# Mutating a nanobody against a Celeribacter TetR family regulator

The target is a TetR family transcriptional regulator from Celeribacter, or possibly one domain of it.

Target sequence: MTKAKSRRVGRPEGQRNLADLILDRAEILFAEQGYSGTTLRQVADAADVTSAMTAYYFRNKENLFREVFLRRGLDVAQQRMDRLADLGETGGVSIEALVRAFLEPSSKLRKSAQGRAFLRLHARLHMEPEPLSYALRREVYDLSTRAYVEAISALLPDQPERRIYQKMSLMVGAYLYAFSDTNRLKELAMAEDATDDLLETTVAFGVGGFLA

Starting nanobody sequence: QVQLQESGGGLVQAGGSLRLSCTTSGFEFSVYRMSWFRQAPGEEREFVGEISPRGGHTRYADSVKGRFTISRDNAKNTFYLQMNSLKTEDTAVYYCARGFIGGGGSYSAGDYDPWGQGTQVTVSS

All structures and outcomes here are computed rather than measured, so real binding may differ.

## Candidate 1: p.Gly56Lys

Binder Gly56 (numbered sequentially along the chain) sits in CDR2 and hydrogen-bonds through its backbone to target Glu89. With lysine here, the modelled interaction gets stronger, and this candidate becomes the parent sequence, the basis for further mutations.

Lys56 keeps the backbone bond and lays its side chain against Glu89, while binder Arg54 gains a salt bridge to target Asp82. A long, positive side chain probably suits this acidic stretch of helix.

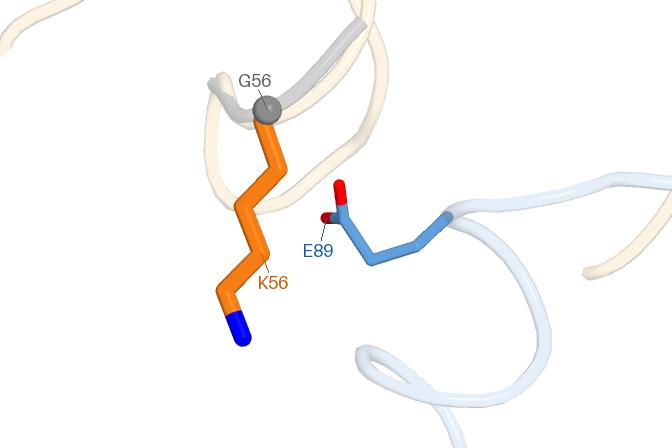
The p.Gly56Lys site beside target Glu89, with the old residue gray, the new side chain orange and the target blue. Each close-up shows one of several predicted models, with close polar atoms joined by dashes; some don't hold up in repeat predictions, and the text doesn't count them.

## Candidate 2: p.Arg98Ser

Arg98, in the binder's CDR3, only grazes target Glu150. Serine is predicted to diminish binding, so arginine stays.

Ser98 has no lasting target contact, and the nanobody shifts: binder Lys56 and His57 lose hydrogen bonds to target Glu89, and His57 stops resting against it. Arg98 may help position the loops despite contributing little direct contact.

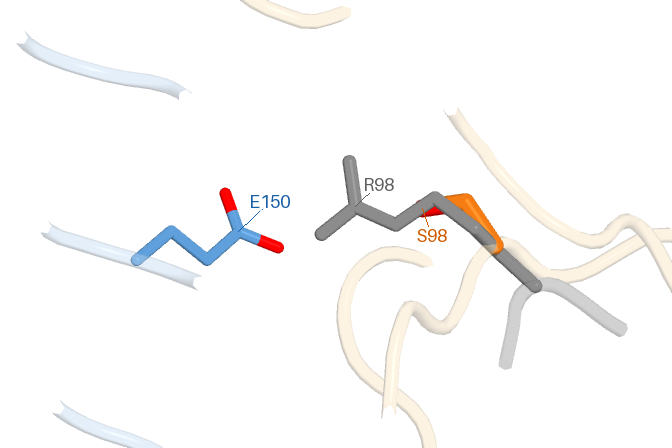
The p.Arg98Ser mutation with target Glu150.

## Candidate 3: p.Lys56Asp and p.Ile101Leu

Binder Lys56 contacts target Glu89, while Ile101 in CDR3 nestles among target Leu84, Ala147, Glu150 and Ala151. The modelled interaction gets much weaker, and both mutations are dropped.

The complex is too uncertain for new contacts to be assigned. Aspartate could repel Glu89, and leucine's different branching could fit poorly between the helices, but their effects cannot be separated.

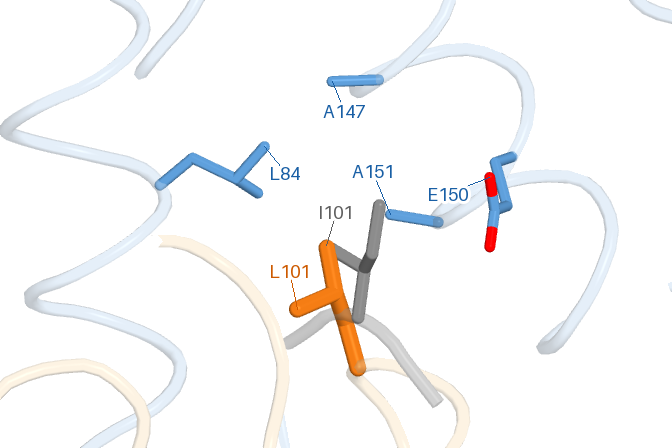
The p.Ile101Leu mutation laid onto the parent's pose, with target Leu84, Ala147, Glu150 and Ala151.

## Candidate 4: p.Pro53Leu

In CDR2, Pro53 lies against target Ala85 and Gly88. Leucine is predicted to diminish binding sharply, and proline is retained.

No reliable placement of the nanobody emerges. Alanine and glycine allow a close approach to the target helix, which probably favors a compact ring over a projecting side chain. Proline may also hold the loop in shape.

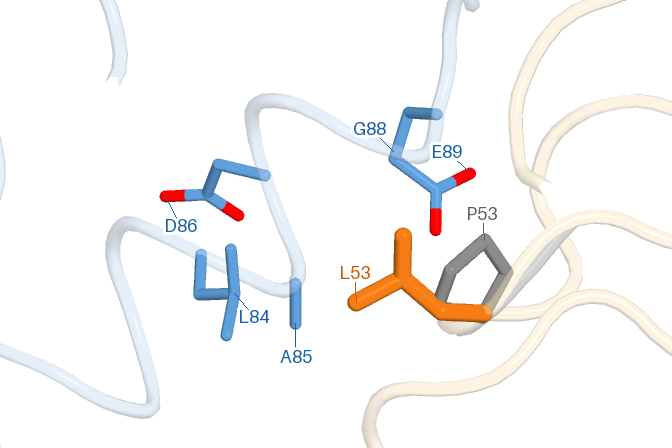
The p.Pro53Leu mutation laid onto the parent's pose, near target Ala85, Gly88 and Glu89.

## Candidate 5: p.Arg33Leu and p.Gly104Leu

Arg33 in CDR1 hydrogen-bonds to the backbone of target Gly88, and Gly104 in CDR3 brushes target Gly92. Together the mutations weaken the modelled interaction, leaving the parent sequence unchanged.

Leu33 makes no consistent contact, whereas Leu104 settles against target Gly91. Losing arginine's polar reach or glycine's flexibility could outweigh that added packing.

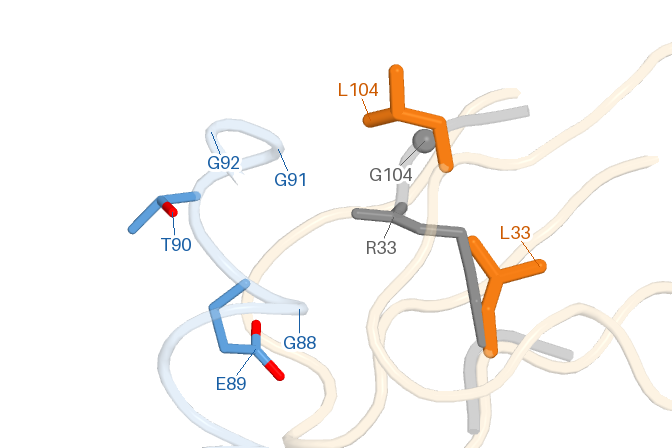
The p.Arg33Leu and p.Gly104Leu mutations beside target residues Gly88 through Gly92.

## Candidate 6: p.Arg33Tyr

Binder Arg33, with its bond to the target's Gly88 backbone, now changes alone. Predicted binding diminishes, and tyrosine is not adopted.

Tyr33 preserves the bond and adds packing against Gly88. However, binder Ser52 loses its packing with target Glu89, and binder Arg54 loses both its Asp82 salt bridge and its contact with Ala85. Accommodating the ring may disturb neighboring CDR2.

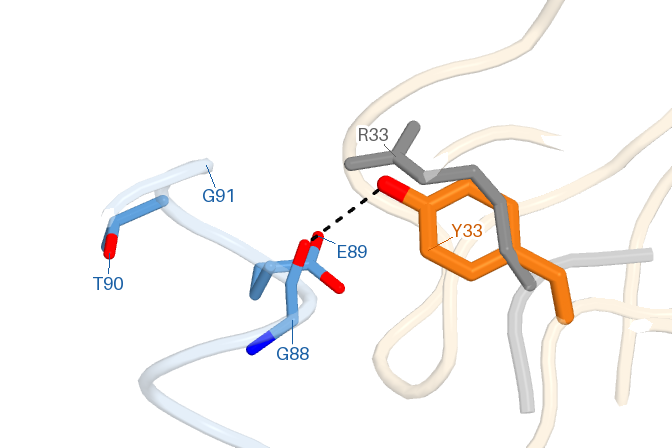
The p.Arg33Tyr mutation with target Gly88, Glu89, Thr90 and Gly91.

## Candidate 7: p.Glu28Phe and p.Ile101His

Glu28 in CDR1 rests on target Met81 and Leu143, while binder Ile101 occupies the patch formed by target Leu84, Ala147, Glu150 and Ala151. The modelled interaction gets weaker, so neither mutation carries forward.

Phe28 keeps the same partners, but His101 retains only Leu84 and Ala151. Binder Tyr32 also loses packing with target Glu150, and binder Arg54 its bridge to Asp82. Flat, polar histidine may fill the patch poorly, though a cost from phenylalanine cannot be excluded.

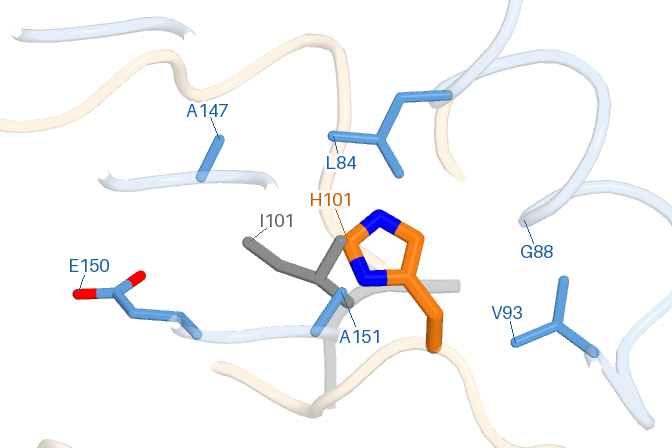
The p.Ile101His mutation among target residues including Leu84, Ala147, Glu150 and Ala151.

## Candidate 8: p.Ser30Asp

Ser30 in CDR1 makes only glancing contact with target Ala85. Aspartate is predicted to diminish binding and is set aside.

Asp30 touches Ala85 just as lightly, so the contacts do not explain the result. One possibility is that extra negative charge is unfavorable near an acidic helix.

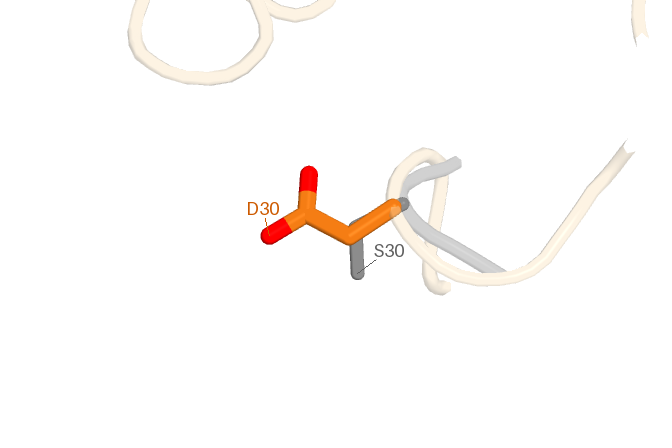
The p.Ser30Asp mutation, with no target residue close enough to draw.

## Candidate 9: p.Tyr32Leu and p.Ile101Arg

Tyr32 in CDR1 hydrogen-bonds to target Glu150 and leans against it. Binder Ile101 also contacts Glu150, along with target Leu84, Ala147 and Ala151. Replacing both gives a weaker modelled interaction, and the parent sequence stands.

Leu32 has no steady partner, Arg101 merely skims target Ala154 and Leu155, and binder Arg54 lifts off target Ala85. Removing tyrosine's hydroxyl and placing a charge at a largely nonpolar patch are both plausible costs.

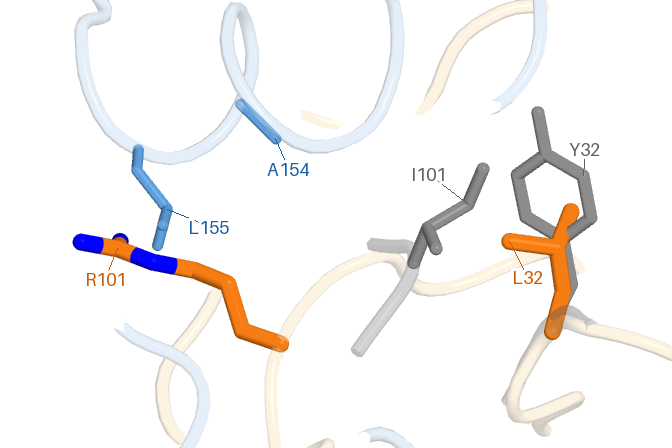
The p.Tyr32Leu and p.Ile101Arg mutations with target Ala154 and Leu155, the parent laid onto the new pose.

## Candidate 10: p.Pro53Tyr

Binder Pro53, seated against target Ala85 and Gly88, gives way to an aromatic residue. Predicted binding falls steeply, so proline remains.

As with leucine, the binding arrangement is unresolved. Chemically different replacements faring alike suggests that this site depends on proline's small size, its backbone constraint, or both.

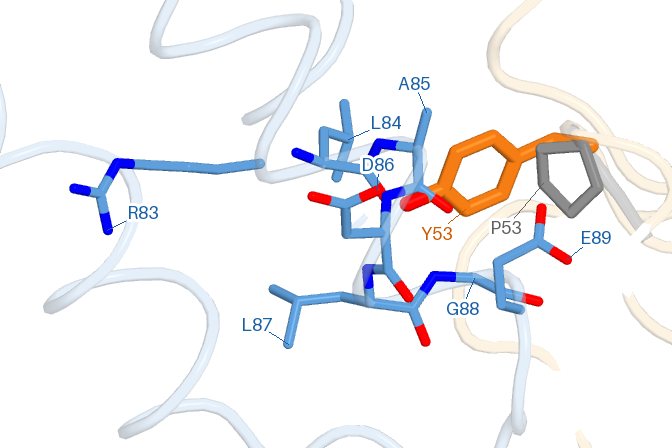
The p.Pro53Tyr mutation laid onto the parent's pose, with target residues Arg83 through Glu89.

## Candidate 11: p.Asp113Asn

Asp113 in CDR3 has no persistent contact with the target. The modelled interaction is essentially unchanged by asparagine, and the parent sequence is kept.

Asn113 likewise finds no partner, which suggests that the charge here matters little to the interface.

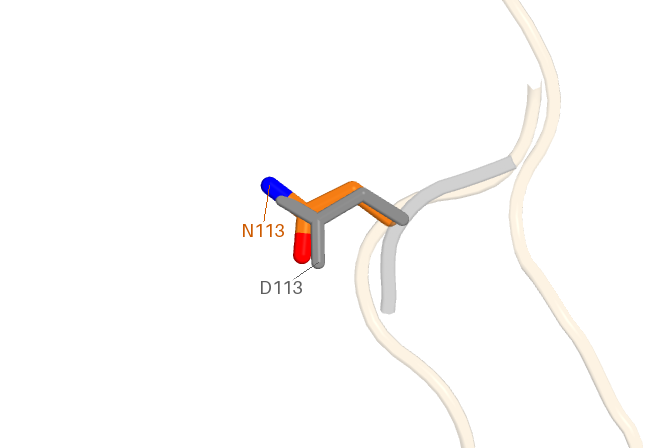
The p.Asp113Asn mutation, with no target residue near enough to show.

## Candidate 12: p.Gly104Pro

Binder Gly104 lightly touches Gly92 in a target loop. Proline leaves predicted binding about the same and is not carried forward.

Pro104 rests against target Gly91, as Leu104 did, so this extra contact apparently offers little. Tolerance of proline hints that p.Arg33Leu was the costlier part of candidate 5, although leucine could behave differently.

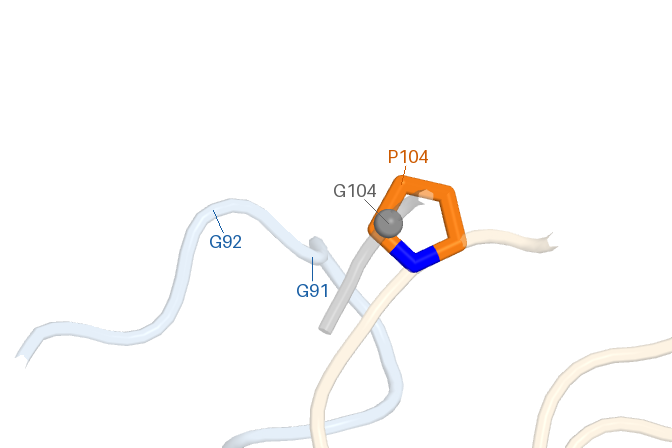
The p.Gly104Pro mutation beside target Gly91 and Gly92.

## Candidate 13: p.Glu28Tyr

Binder Glu28 lies against the hydrophobic side chains of target Met81 and Leu143. Tyrosine is predicted to boost binding and joins Lys56 in the parent sequence.

Tyr28 covers Met81 and forms a hydrogen bond to target Gln78. It probably suits both parts of this site, offering a ring to the nonpolar surface and a hydroxyl to the polar edge.

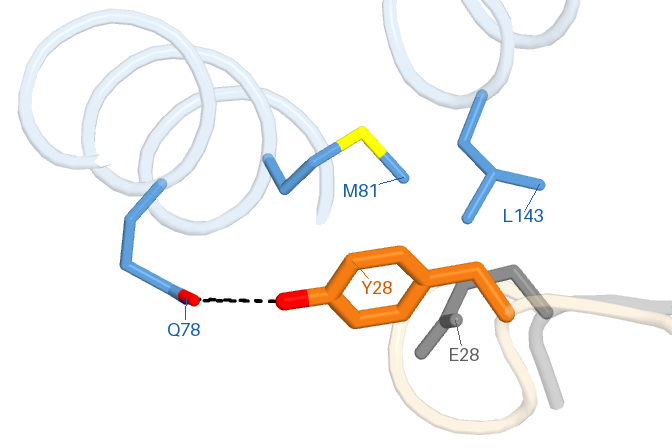
The p.Glu28Tyr mutation with target Gln78, Met81 and Leu143.

## Candidate 14: p.Tyr28Met

Binder Tyr28 bonds to target Gln78 and rests on Met81. With methionine, the modelled interaction gets weaker, so tyrosine stays.

Met28 contacts target Met81 and Leu143 but loses the Gln78 bond. Hydrophobic contact alone seems not to match the combination of ring and hydroxyl.

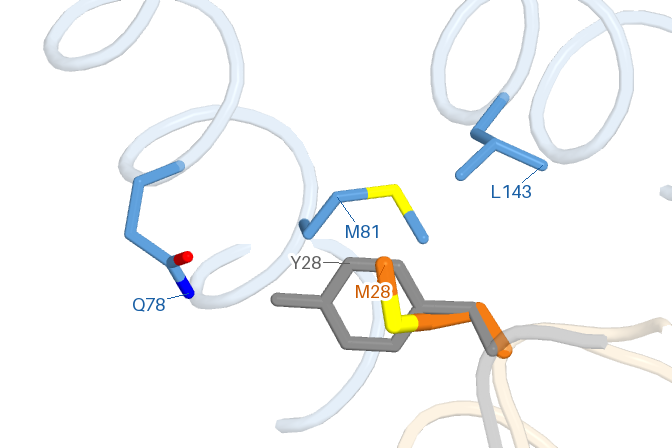
The p.Tyr28Met mutation with target Gln78, Met81 and Leu143.

## Candidate 15: p.Ser52Arg

Ser52 in CDR2 sits against target Glu89 and hydrogen-bonds to it. Arginine strengthens the modelled interaction, giving a new parent sequence.

Arg52 lies along Glu89 and bonds to its backbone. Binder Gly55 gains a backbone hydrogen bond to Glu89, and binder His57 adds bonds to it through both backbone and side chain. This fuller network probably outweighs the loss of binder Arg33's bond to target Gly88.

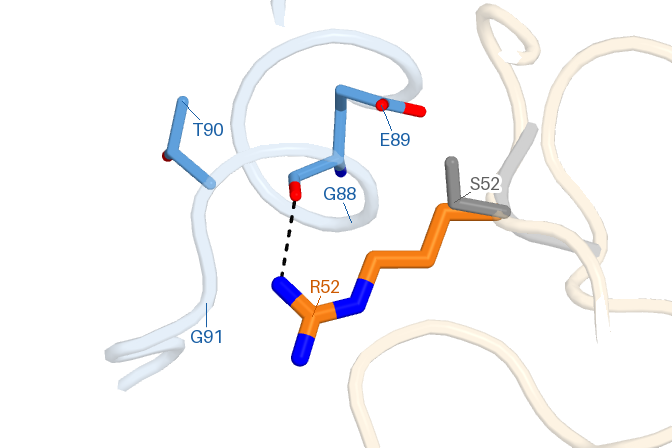
The p.Ser52Arg mutation with target Gly88, Glu89, Thr90 and Gly91.

## Candidate 16: p.Val31Trp

Val31 in CDR1 fits against target Met81, Leu84 and Ala85. Tryptophan is predicted to diminish binding greatly and is discarded.

Trp31 contacts target Gln78, Met81 and Leu143 and hydrogen-bonds to Asp82. Meanwhile, binder Tyr28 loses its hold on Gln78 and Met81, and binder Tyr32 its bond to target Glu150. The bulky ring appears to gain contacts by displacing its neighbors.

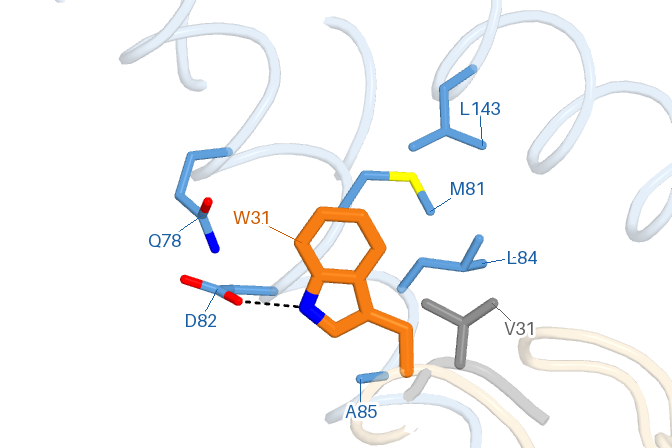
The p.Val31Trp mutation among target residues including Gln78, Met81, Asp82 and Leu143.

## Candidate 17: p.Val31Leu and p.Gly55Tyr

Binder Val31 contacts target Met81, Leu84 and Ala85, while the backbone of Gly55 in CDR2 bonds to target Glu89. The modelled interaction becomes far weaker, and neither mutation is kept.

The nanobody cannot be placed with confidence. Leucine may be too long for valine's site, or tyrosine may distort a turn that relies on glycine; this pairing cannot distinguish them.

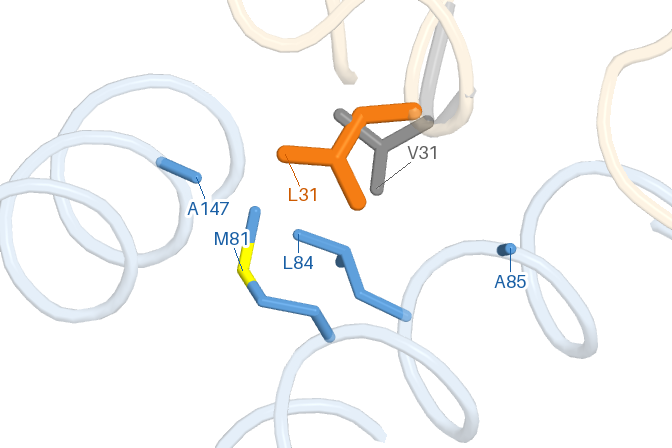
The p.Val31Leu mutation laid onto the parent's pose, with target Met81, Leu84, Ala85 and Ala147.

## Candidate 18: p.Ser30Ala and p.Gly102Ala

Binder Ser30 grazes target Ala85, and Gly102 in CDR3 brushes target Gly88 and Val93. The pair is predicted to boost binding, and both alanines enter the parent sequence.

Ala30 still only grazes Ala85. Ala102 extends its light contacts to target Leu84 and Ala151, and binder Arg52 gains a bond to the backbone of target Thr90. The added methyl group at position 102 may fill a small gap or steady the loop, but neither mutation can be credited alone.

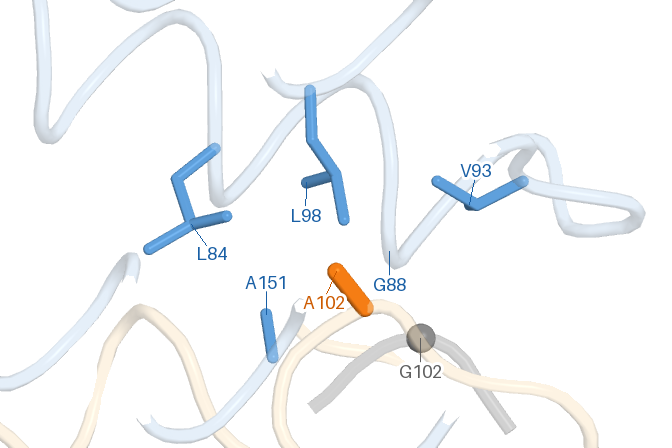
The p.Gly102Ala mutation with target Leu84, Gly88, Val93, Leu98 and Ala151.

## The resulting design

Candidate 18 is the best of the series, carrying p.Glu28Tyr, p.Ser30Ala, p.Ser52Arg, p.Gly56Lys and p.Gly102Ala. Its interface is confidently predicted, and its modelled interaction is much stronger than the starting nanobody's.

Final sequence: QVQLQESGGGLVQAGGSLRLSCTTSGFYFAVYRMSWFRQAPGEEREFVGEIRPRGKHTRYADSVKGRFTISRDNAKNTFYLQMNSLKTEDTAVYYCARGFIAGGGSYSAGDYDPWGQGTQVTVSS

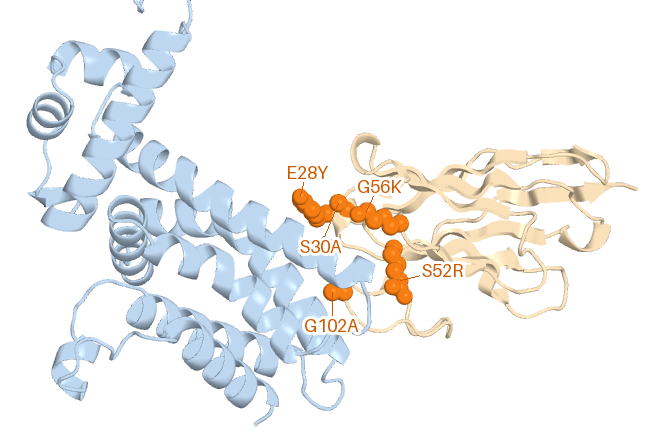
The whole final complex, with the target pale blue, the binder pale orange and side chains that differ from the start as orange spheres.

## What this target wants from a binder

The predictions favor a CDR2 that wraps target Glu89 in hydrogen bonds and brings positive side chains to the acidic helix. Binder Arg52, Arg54, Gly55, Lys56 and His57 all engage Glu89, often through backbone atoms, and Arg54 forms a salt bridge with target Asp86. Compact Pro53 is preferred against target Ala85 and Gly88.

On the nonpolar surface, they favor modest, branched side chains: binder Val31 against target Met81, Leu84 and Ala85, and binder Ile101 between target Leu84 and the helix bearing Ala147 and Ala151. Binder Tyr28 and Tyr32 combine packing with hydrogen bonds to target Gln78 and Glu150, respectively. Alanines at binder positions 30 and 102 are favored as a pair, and Arg33 and Arg98 appear worth keeping despite little direct contact.

The predictions argue against bulky residues at binder positions 31 and 53 and aspartate at 30. Replacing binder Tyr32, Gly55 or Ile101, or putting aspartate at 56, also looks risky, though that evidence comes only from paired mutations.